Biochemist: The target is a CULT domain-containing protein from a Gammaproteobacteria bacterium.

Target sequence: MADVLDKTTRETLDPKLKDLIEPSDRPRKGYLYCATCEHVIGHVADRIEVMGAHEHAMTNPYGVTHRFACYAEAPGVDVHGGPNAADTWFPGFSWRLAYCEGCGRHMGWVFERATDSFCGLIVSQIRTE

Starting minibinder: NRPPTALEVAFLKHNIARGIQRLAKRRKRLEPGSPESEEALALQELFERAGELFASGQITDDEAFAAHDKLAAQI

Here is the predicted structure of the unmutated complex.
Amino acid sequence: MADVLDKTTRETLDPKLKDLIEPSDRPRKGYLYCATCEHVIGHVADRIEVMGAHEHAMTNPYGVTHRFACYAEAPGVDVHGGPNAADTWFPGFSWRLAYCEGCGRHMGWVFERATDSFCGLIVSQIRTE
Amino acid sequence: NRPPTALEVAFLKHNIARGIQRLAKRRKRLEPGSPESEEALALQELFERAGELFASGQITDDEAFAAHDKLAAQI
């Protein structure tokens, strides 16, 4: 399984590419994992600012405050149900609850409008190691 | 340390494509031929080449992760 690369192909690689493929002491940097089941949720490269901040602390109608970070996407979550405009924290966006694809834990929300979307991932539900 | 999971490997393909897309978008906003545009193009080409080697099975999963980690740090 590990010996797919032939000798000729490796010897003709661009020197910069040869340097890039050398194994790292700290592999898989920037990945986001579900804190409960370790399912891969996303990557820090997708983190974005929404309304001037990467992270927000917002309180829902039940009085629960969530601290979450915004991402352009989070491929490891599933959404359920249709979009809901009620009580949105981000004017113009509807929202859907987002759950871990691996274990079903509530991970945050997908916020949508006609032209774009983004995901809020609850910071305490994400492990970055 | 640990080997990557199959899900991490599948997600890596997505991340390489995202790196290419981000660099292409950056280049559209840069002056053609500028040092910044040439640097972004060179980086995009490395992303593309790493992705090709990974997709064709010519480098190991660990090698592909290492390449992506280093390239993403340069974005």
């Amino acid at each position: 399984m590990a010996d797919v690369l032939d000798k000729t192909t490796r010897e003709t690689l661009d020197p910069k590419l040869k340097d890039l493929i050398e194994p790292s002491d700290r592999p898989r940097k920037g990945y986001l994992y579900c804190a409960t089941c370790e399912h891969v949720i996303g990557h820090v490269a997708d983190r974005i600012e929404v309304m001037g901040a990467h992270e927000h602390a917002m309180t829902n109608p039940y009085g629960v405050t969530h601290r979450f970070a915004c991402y352009a996407e989070a491929p490891g979550v599933d959404v359920h149900g249709g979009p809901n405009a009620a009580d949105t924290w981000f004017p113009g966006f509807s929202w859907r609850l987002a759950y871990c694809e691996g274990c079903g834990r509530h991970m945050g929300w997908v916020f949508e409008r006609a032209t774009d979307s983004f995901c809020g991932l609850i910071v305490s539900q994400i492990r970055t190691e | 340390n640990r080997p990557p999971t199959a899900l991490e490997v599948a997600f890596l393909k997505h991340n390489i494509a995202r790196g290419i897309q981000r660099l292409a978008k950056r280049r559209k906003r840069l002056e053609p031929g500028s040092p910044e545009s040439e640097e972004a193009l060179a980086l995009q080409e490395l992303f593309e080449r790493a992705g090709e080697l990974f997709a064709s099975g010519q480098i190991t999963d660990d090698e592909a992760f290492a390449a992506h980690d280093k390239l993403a740090a340069q974005i």

Structural biologist: None of these binders has been made or assayed, so every structure and binding outcome is a prediction.

Biochemist: What do F11H and K70R do to the starting binder?

Structural biologist: Predicted binding is improved, and this variant becomes the template. In helix 1, H11 gives up phenylalanine's packing on target Y31, G42 and H43 but hydrogen-bonds to the V40 backbone. In helix 3, R70 trades lysine's backbone partner, target D19, for P23, keeping L20 and E22. Either substitution could be responsible.

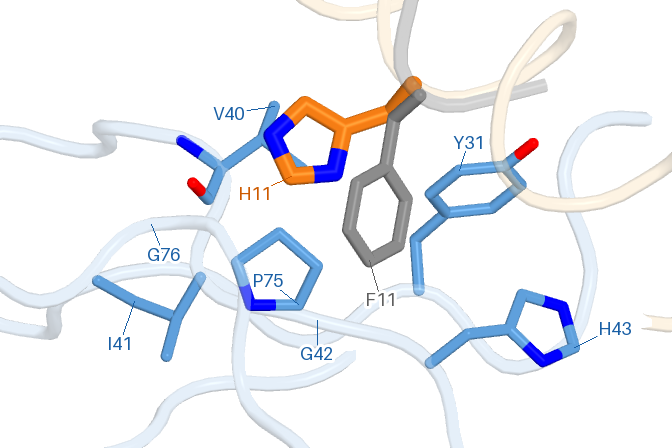
F11H near target Y31, V40 and P75, with the old side chain gray, the new one orange and target residues blue. The close-ups each come from a single predicted structure, whose polar contacts are dashed; the discussion ignores those that don't recur across predictions.

Biochemist: And P4A with H14R?

Structural biologist: Predicted binding is sharply reduced. In the opening loop, alanine loses most of proline's packing on target R28. R14 forms a salt bridge with target E101, leaving histidine's partners E73 and P75. Binder N15 also loses its hydrogen bond to target Y31.

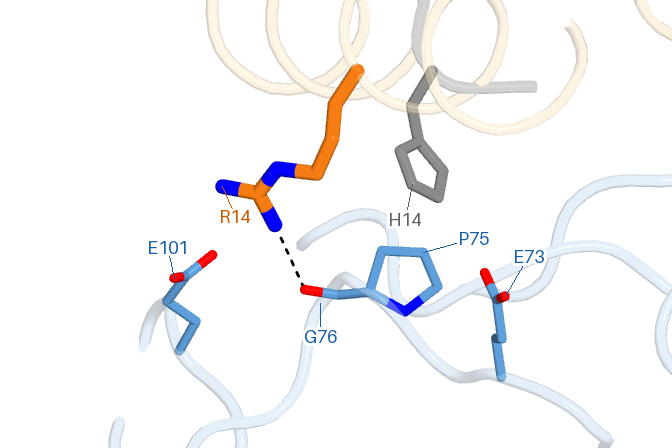
H14R beside target E73, P75 and E101.

Biochemist: How about L7I and L53A?

Structural biologist: They reduce predicted binding. I7 keeps target V40 but loses H39, while A53 in helix 2 scarcely reaches target L13 and L17, which leucine packed against. Thinner hydrophobic packing is a plausible cause.

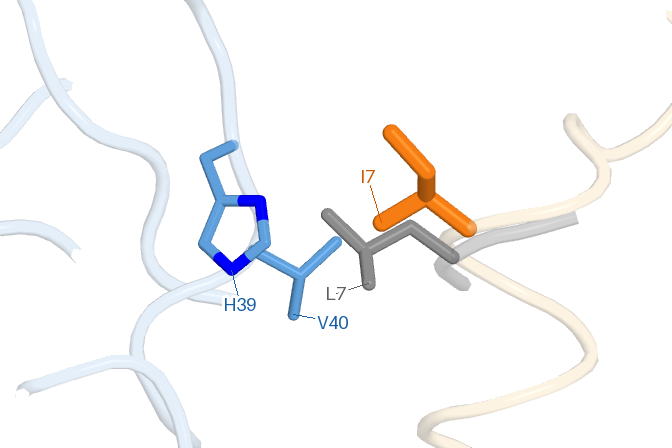
L7I next to target H39 and V40.

Biochemist: What about H11K, A42G and E63R?

Structural biologist: Predicted binding is reduced, and the binder docks differently. K11 leaves target V40 and P75 for Y31 and a salt bridge with E129. Position 63 still packs on target I21, and position 42 has no stable contact either way.

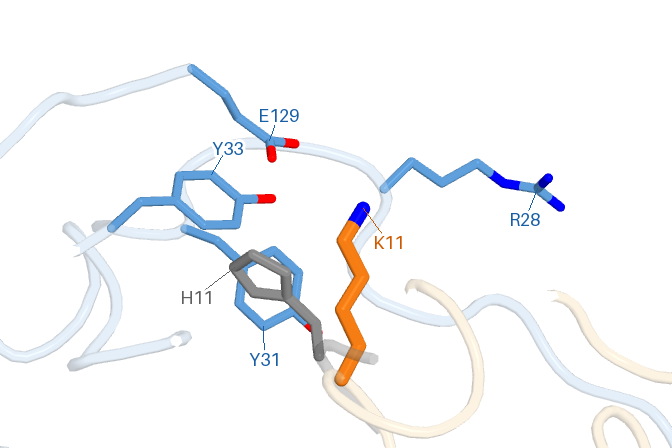
H11K near target Y31 and E129, with the old binder superimposed on the new pose.

Biochemist: And N15D with E45R?

Structural biologist: Predicted binding is essentially unchanged, so the template stays. D15 keeps the hydrogen bond to target Y31 and packs there instead of on H43; position 45 remains without a steady partner. The pose shifts, and new helix 1 contacts may offset the opening loop's loss of target R28.

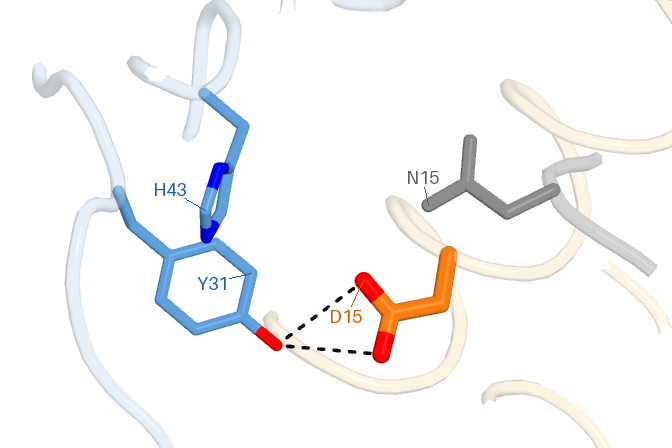
N15D beside target Y31 and H43.

Biochemist: What follows from E8Q, L46V and I59V?

Structural biologist: A large reduction in predicted binding, with a different pose. Neutral Q8 loses glutamate's salt bridge to target R28 and hydrogen bond to Y33. The smaller valines leave target K16, L20 and I21 for residues near the target's N-terminus.

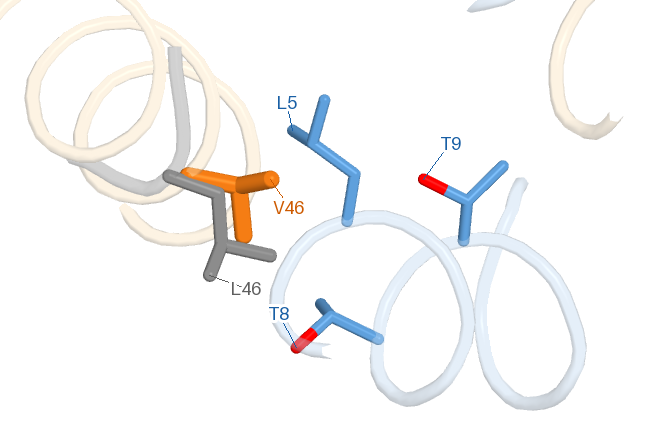
L46V near target L5, T8 and T9, with the old binder overlaid on the new pose.

Biochemist: And E8N with A66F?

Structural biologist: Predicted binding is greatly reduced, and no reliable pose emerges. Asparagine also removes the charge that paired with target R28, while phenylalanine adds bulk where alanine only grazed target L20, I21, E22 and S24. Lost pairing or crowding could explain it.

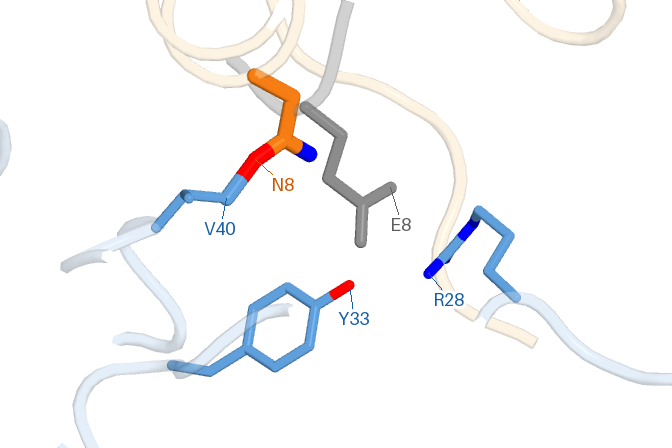
E8N with target R28, Y33 and V40.

Biochemist: How do L46N and L53A fare?

Structural biologist: Here predicted binding is reduced. Polar N46 keeps target L20 but loses K16, and A53 again falls short of target L13 and L17. This greasy patch probably prefers leucines on helix 2.

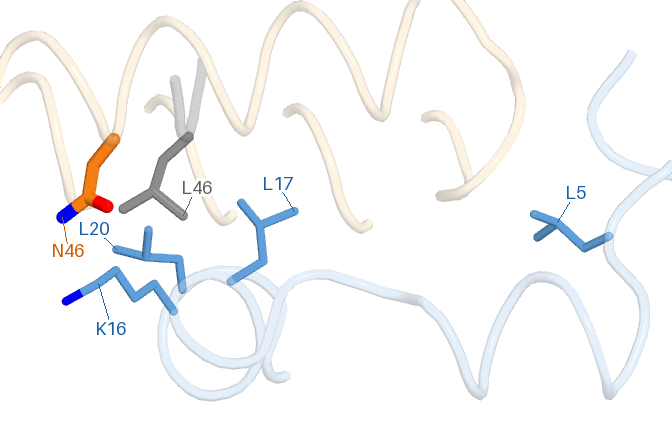
L46N near target K16, L17 and L20.

Biochemist: What about R2G and L71I?

Structural biologist: Predicted binding is heavily reduced, leaving no trustworthy pose to explain why. In the template, R2 makes a backbone hydrogen bond to target R28, and L71 packs on target L20. Glycine might loosen the loop, and branched isoleucine might suit helix 3 less well.

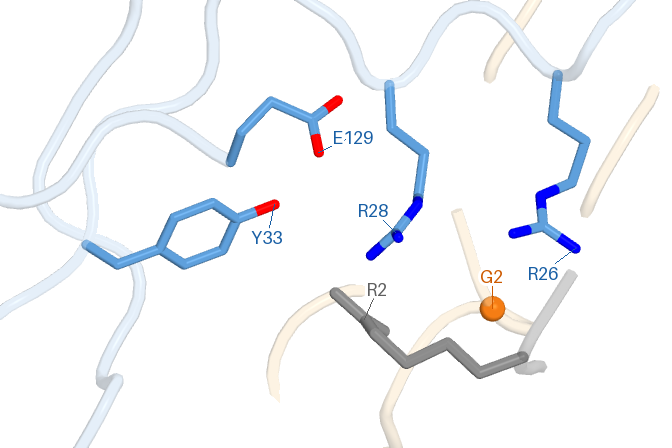
R2G with target R26, R28 and Y33.

Biochemist: And A50G with R70K?

Structural biologist: This pair strongly reduces predicted binding, and the pose is uncertain. A50 only brushed target L17, but glycine may destabilize helix 2. Lysine replaces the arginine that bonded to the target's backbone, though it made similar bonds in the starting design.

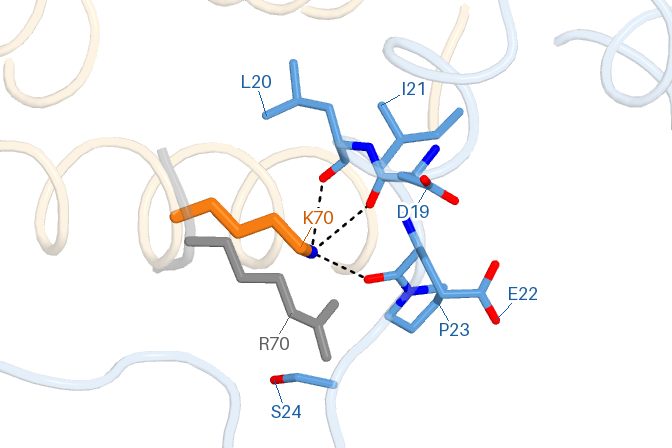
R70K beside target L20, E22 and P23.

Biochemist: What happens with H11I and H14R?

Structural biologist: Predicted binding is improved, making this the new template. I11 gives up histidine's bond to target V40 and packs on Y31, G42, H43 and P75. R14 replaces a hydrogen bond to target E73 with salt bridges to D46 and E73. Alongside P4A it reached target E101 instead, so its value may depend on the surrounding residues.

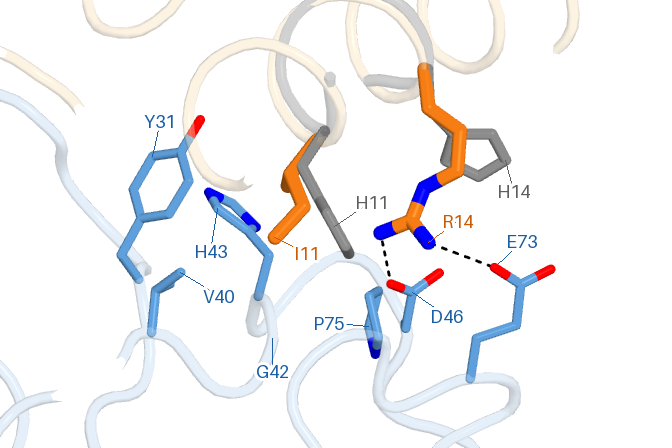
H11I and H14R near target Y31, H43, D46 and E73, with the old binder superimposed on the new pose.

Biochemist: And A66R with D69E in helix 3?

Structural biologist: Predicted binding is reduced substantially. R66 gains hydrogen bonds to the backbone of target I21 and E22, but E69 retains only K29 of aspartate's target partners, losing R28. Binder R70 also lets go of target P23, so the new bonds may come at a neighbor's expense.

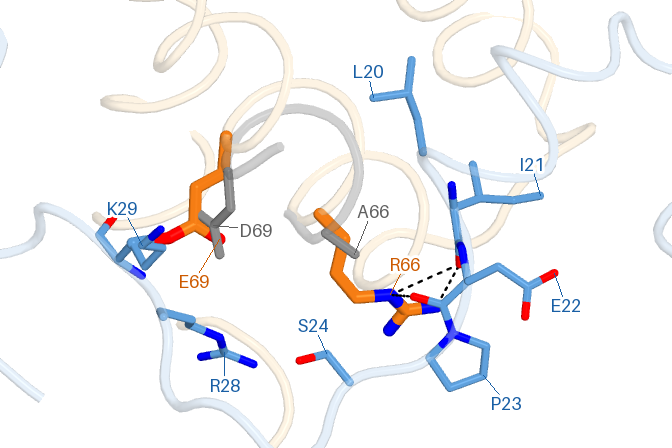
A66R and D69E near target I21, E22, R28 and K29.

Biochemist: What do R18K and E63K do?

Structural biologist: They reduce predicted binding considerably, and the pose shifts. R18 formed salt bridges with target D46 and E73, while E63 paired with target R10 and packed on I21. Neither lysine finds a lasting partner, although K18 keeps the positive charge.

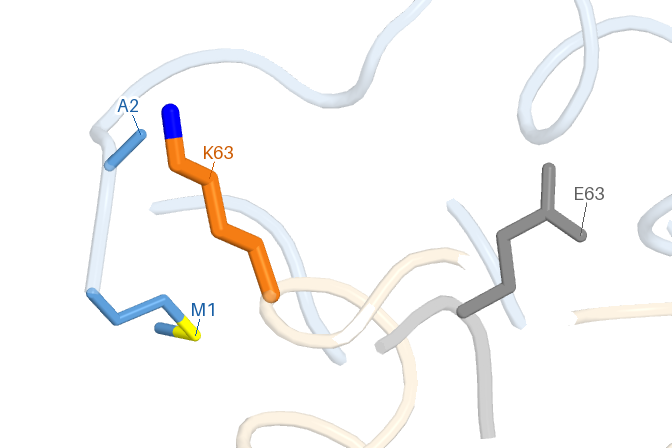
E63K near target M1 and A2, with the old binder overlaid on the new pose.

Biochemist: How about D69N and R70M?

Structural biologist: Predicted binding is much reduced, with a shifted pose. N69 loses target R28 and K29. M70 packs on target I21, but its side chain cannot donate arginine's hydrogen bonds to the backbone of L20, E22 and P23, which may have anchored helix 3.

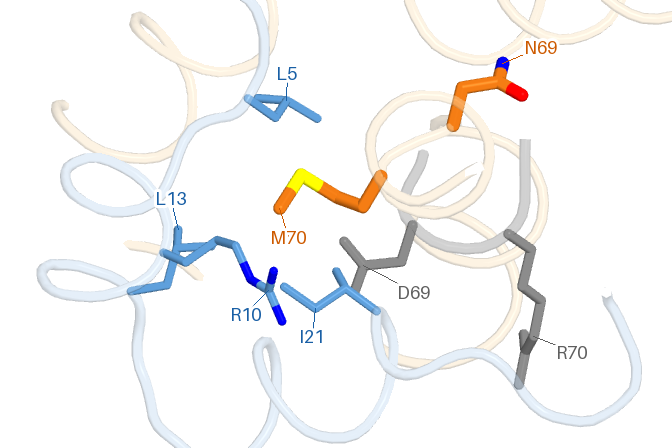
D69N and R70M with target R10, L13 and I21, the old binder superimposed on the new pose.

Biochemist: And R2A with E63Y?

Structural biologist: Predicted binding is severely reduced, without a dependable pose. Tyrosine removes the charge that paired with target R10, and alanine replaces the arginine beside target R28. Their effects can't be separated.

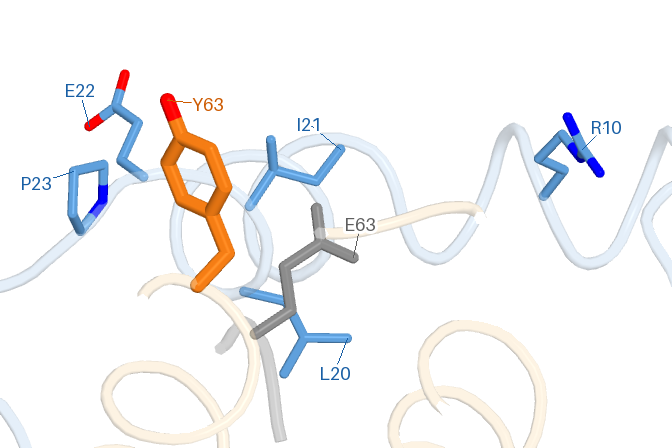
E63Y with target R10, L20 and I21.

Biochemist: What about P4A, A50I and D69M?

Structural biologist: Predicted binding is improved, and all three carry forward. I50 packs against target L17, which alanine hardly reached. M69 gives up aspartate's backbone hydrogen bonds and keeps only packing on target K29. A4 largely releases target R28, but binder R2 now packs there, and binder D62 and F65 gain target P27. Added packing may outweigh the lost bonds.

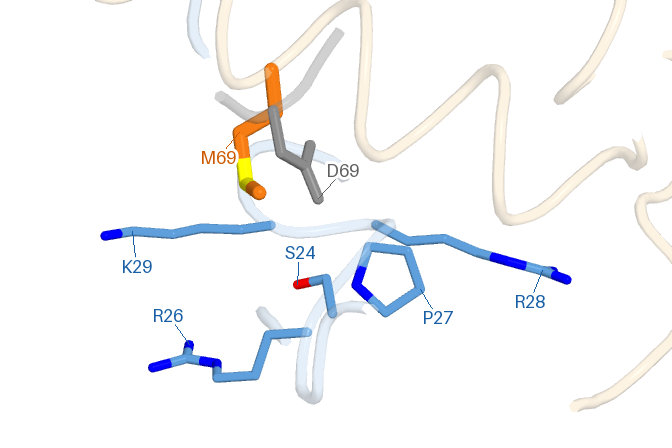
D69M beside target P27, R28 and K29.

Biochemist: Which design is best overall?

Structural biologist: That variant, whose predicted binding is greatly improved over the start, with a confidently modelled interface. It carries P4A, F11I, H14R, A50I, D69M and K70R.

Final sequence: NRPATALEVAILKRNIARGIQRLAKRRKRLEPGSPESEEALALQELFERIGELFASGQITDDEAFAAHMRLAAQI

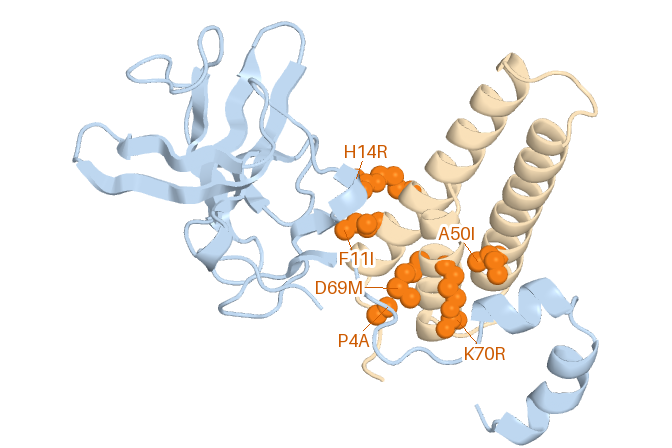
The final complex, with the target pale blue, the binder pale orange and side chains that differ from the start as orange spheres.

Biochemist: So what does this target want from a binder?

Structural biologist: On helix 1, the predictions favor glutamate at 8 for target R28 and Y33, arginines at 14 and 18 for target D46 and E73, and hydrophobic L7 and I11 against the surface formed by target Y31, V40 and P75. They favor sizeable aliphatic side chains at binder 46, 50, 53, 59 and 71 for target L13, L17, L20 and I21. On helix 3, they favor glutamate at 63 for target R10 and arginine at 70 for the backbone around target E22, with methionine acceptable at 69.

Because substitutions came in groups, each preference is an inference. The predictions argue against replacing R2, removing the negative charge at binder 8 or 63, enlarging A66, or trimming the hydrophobic side chains of helix 2.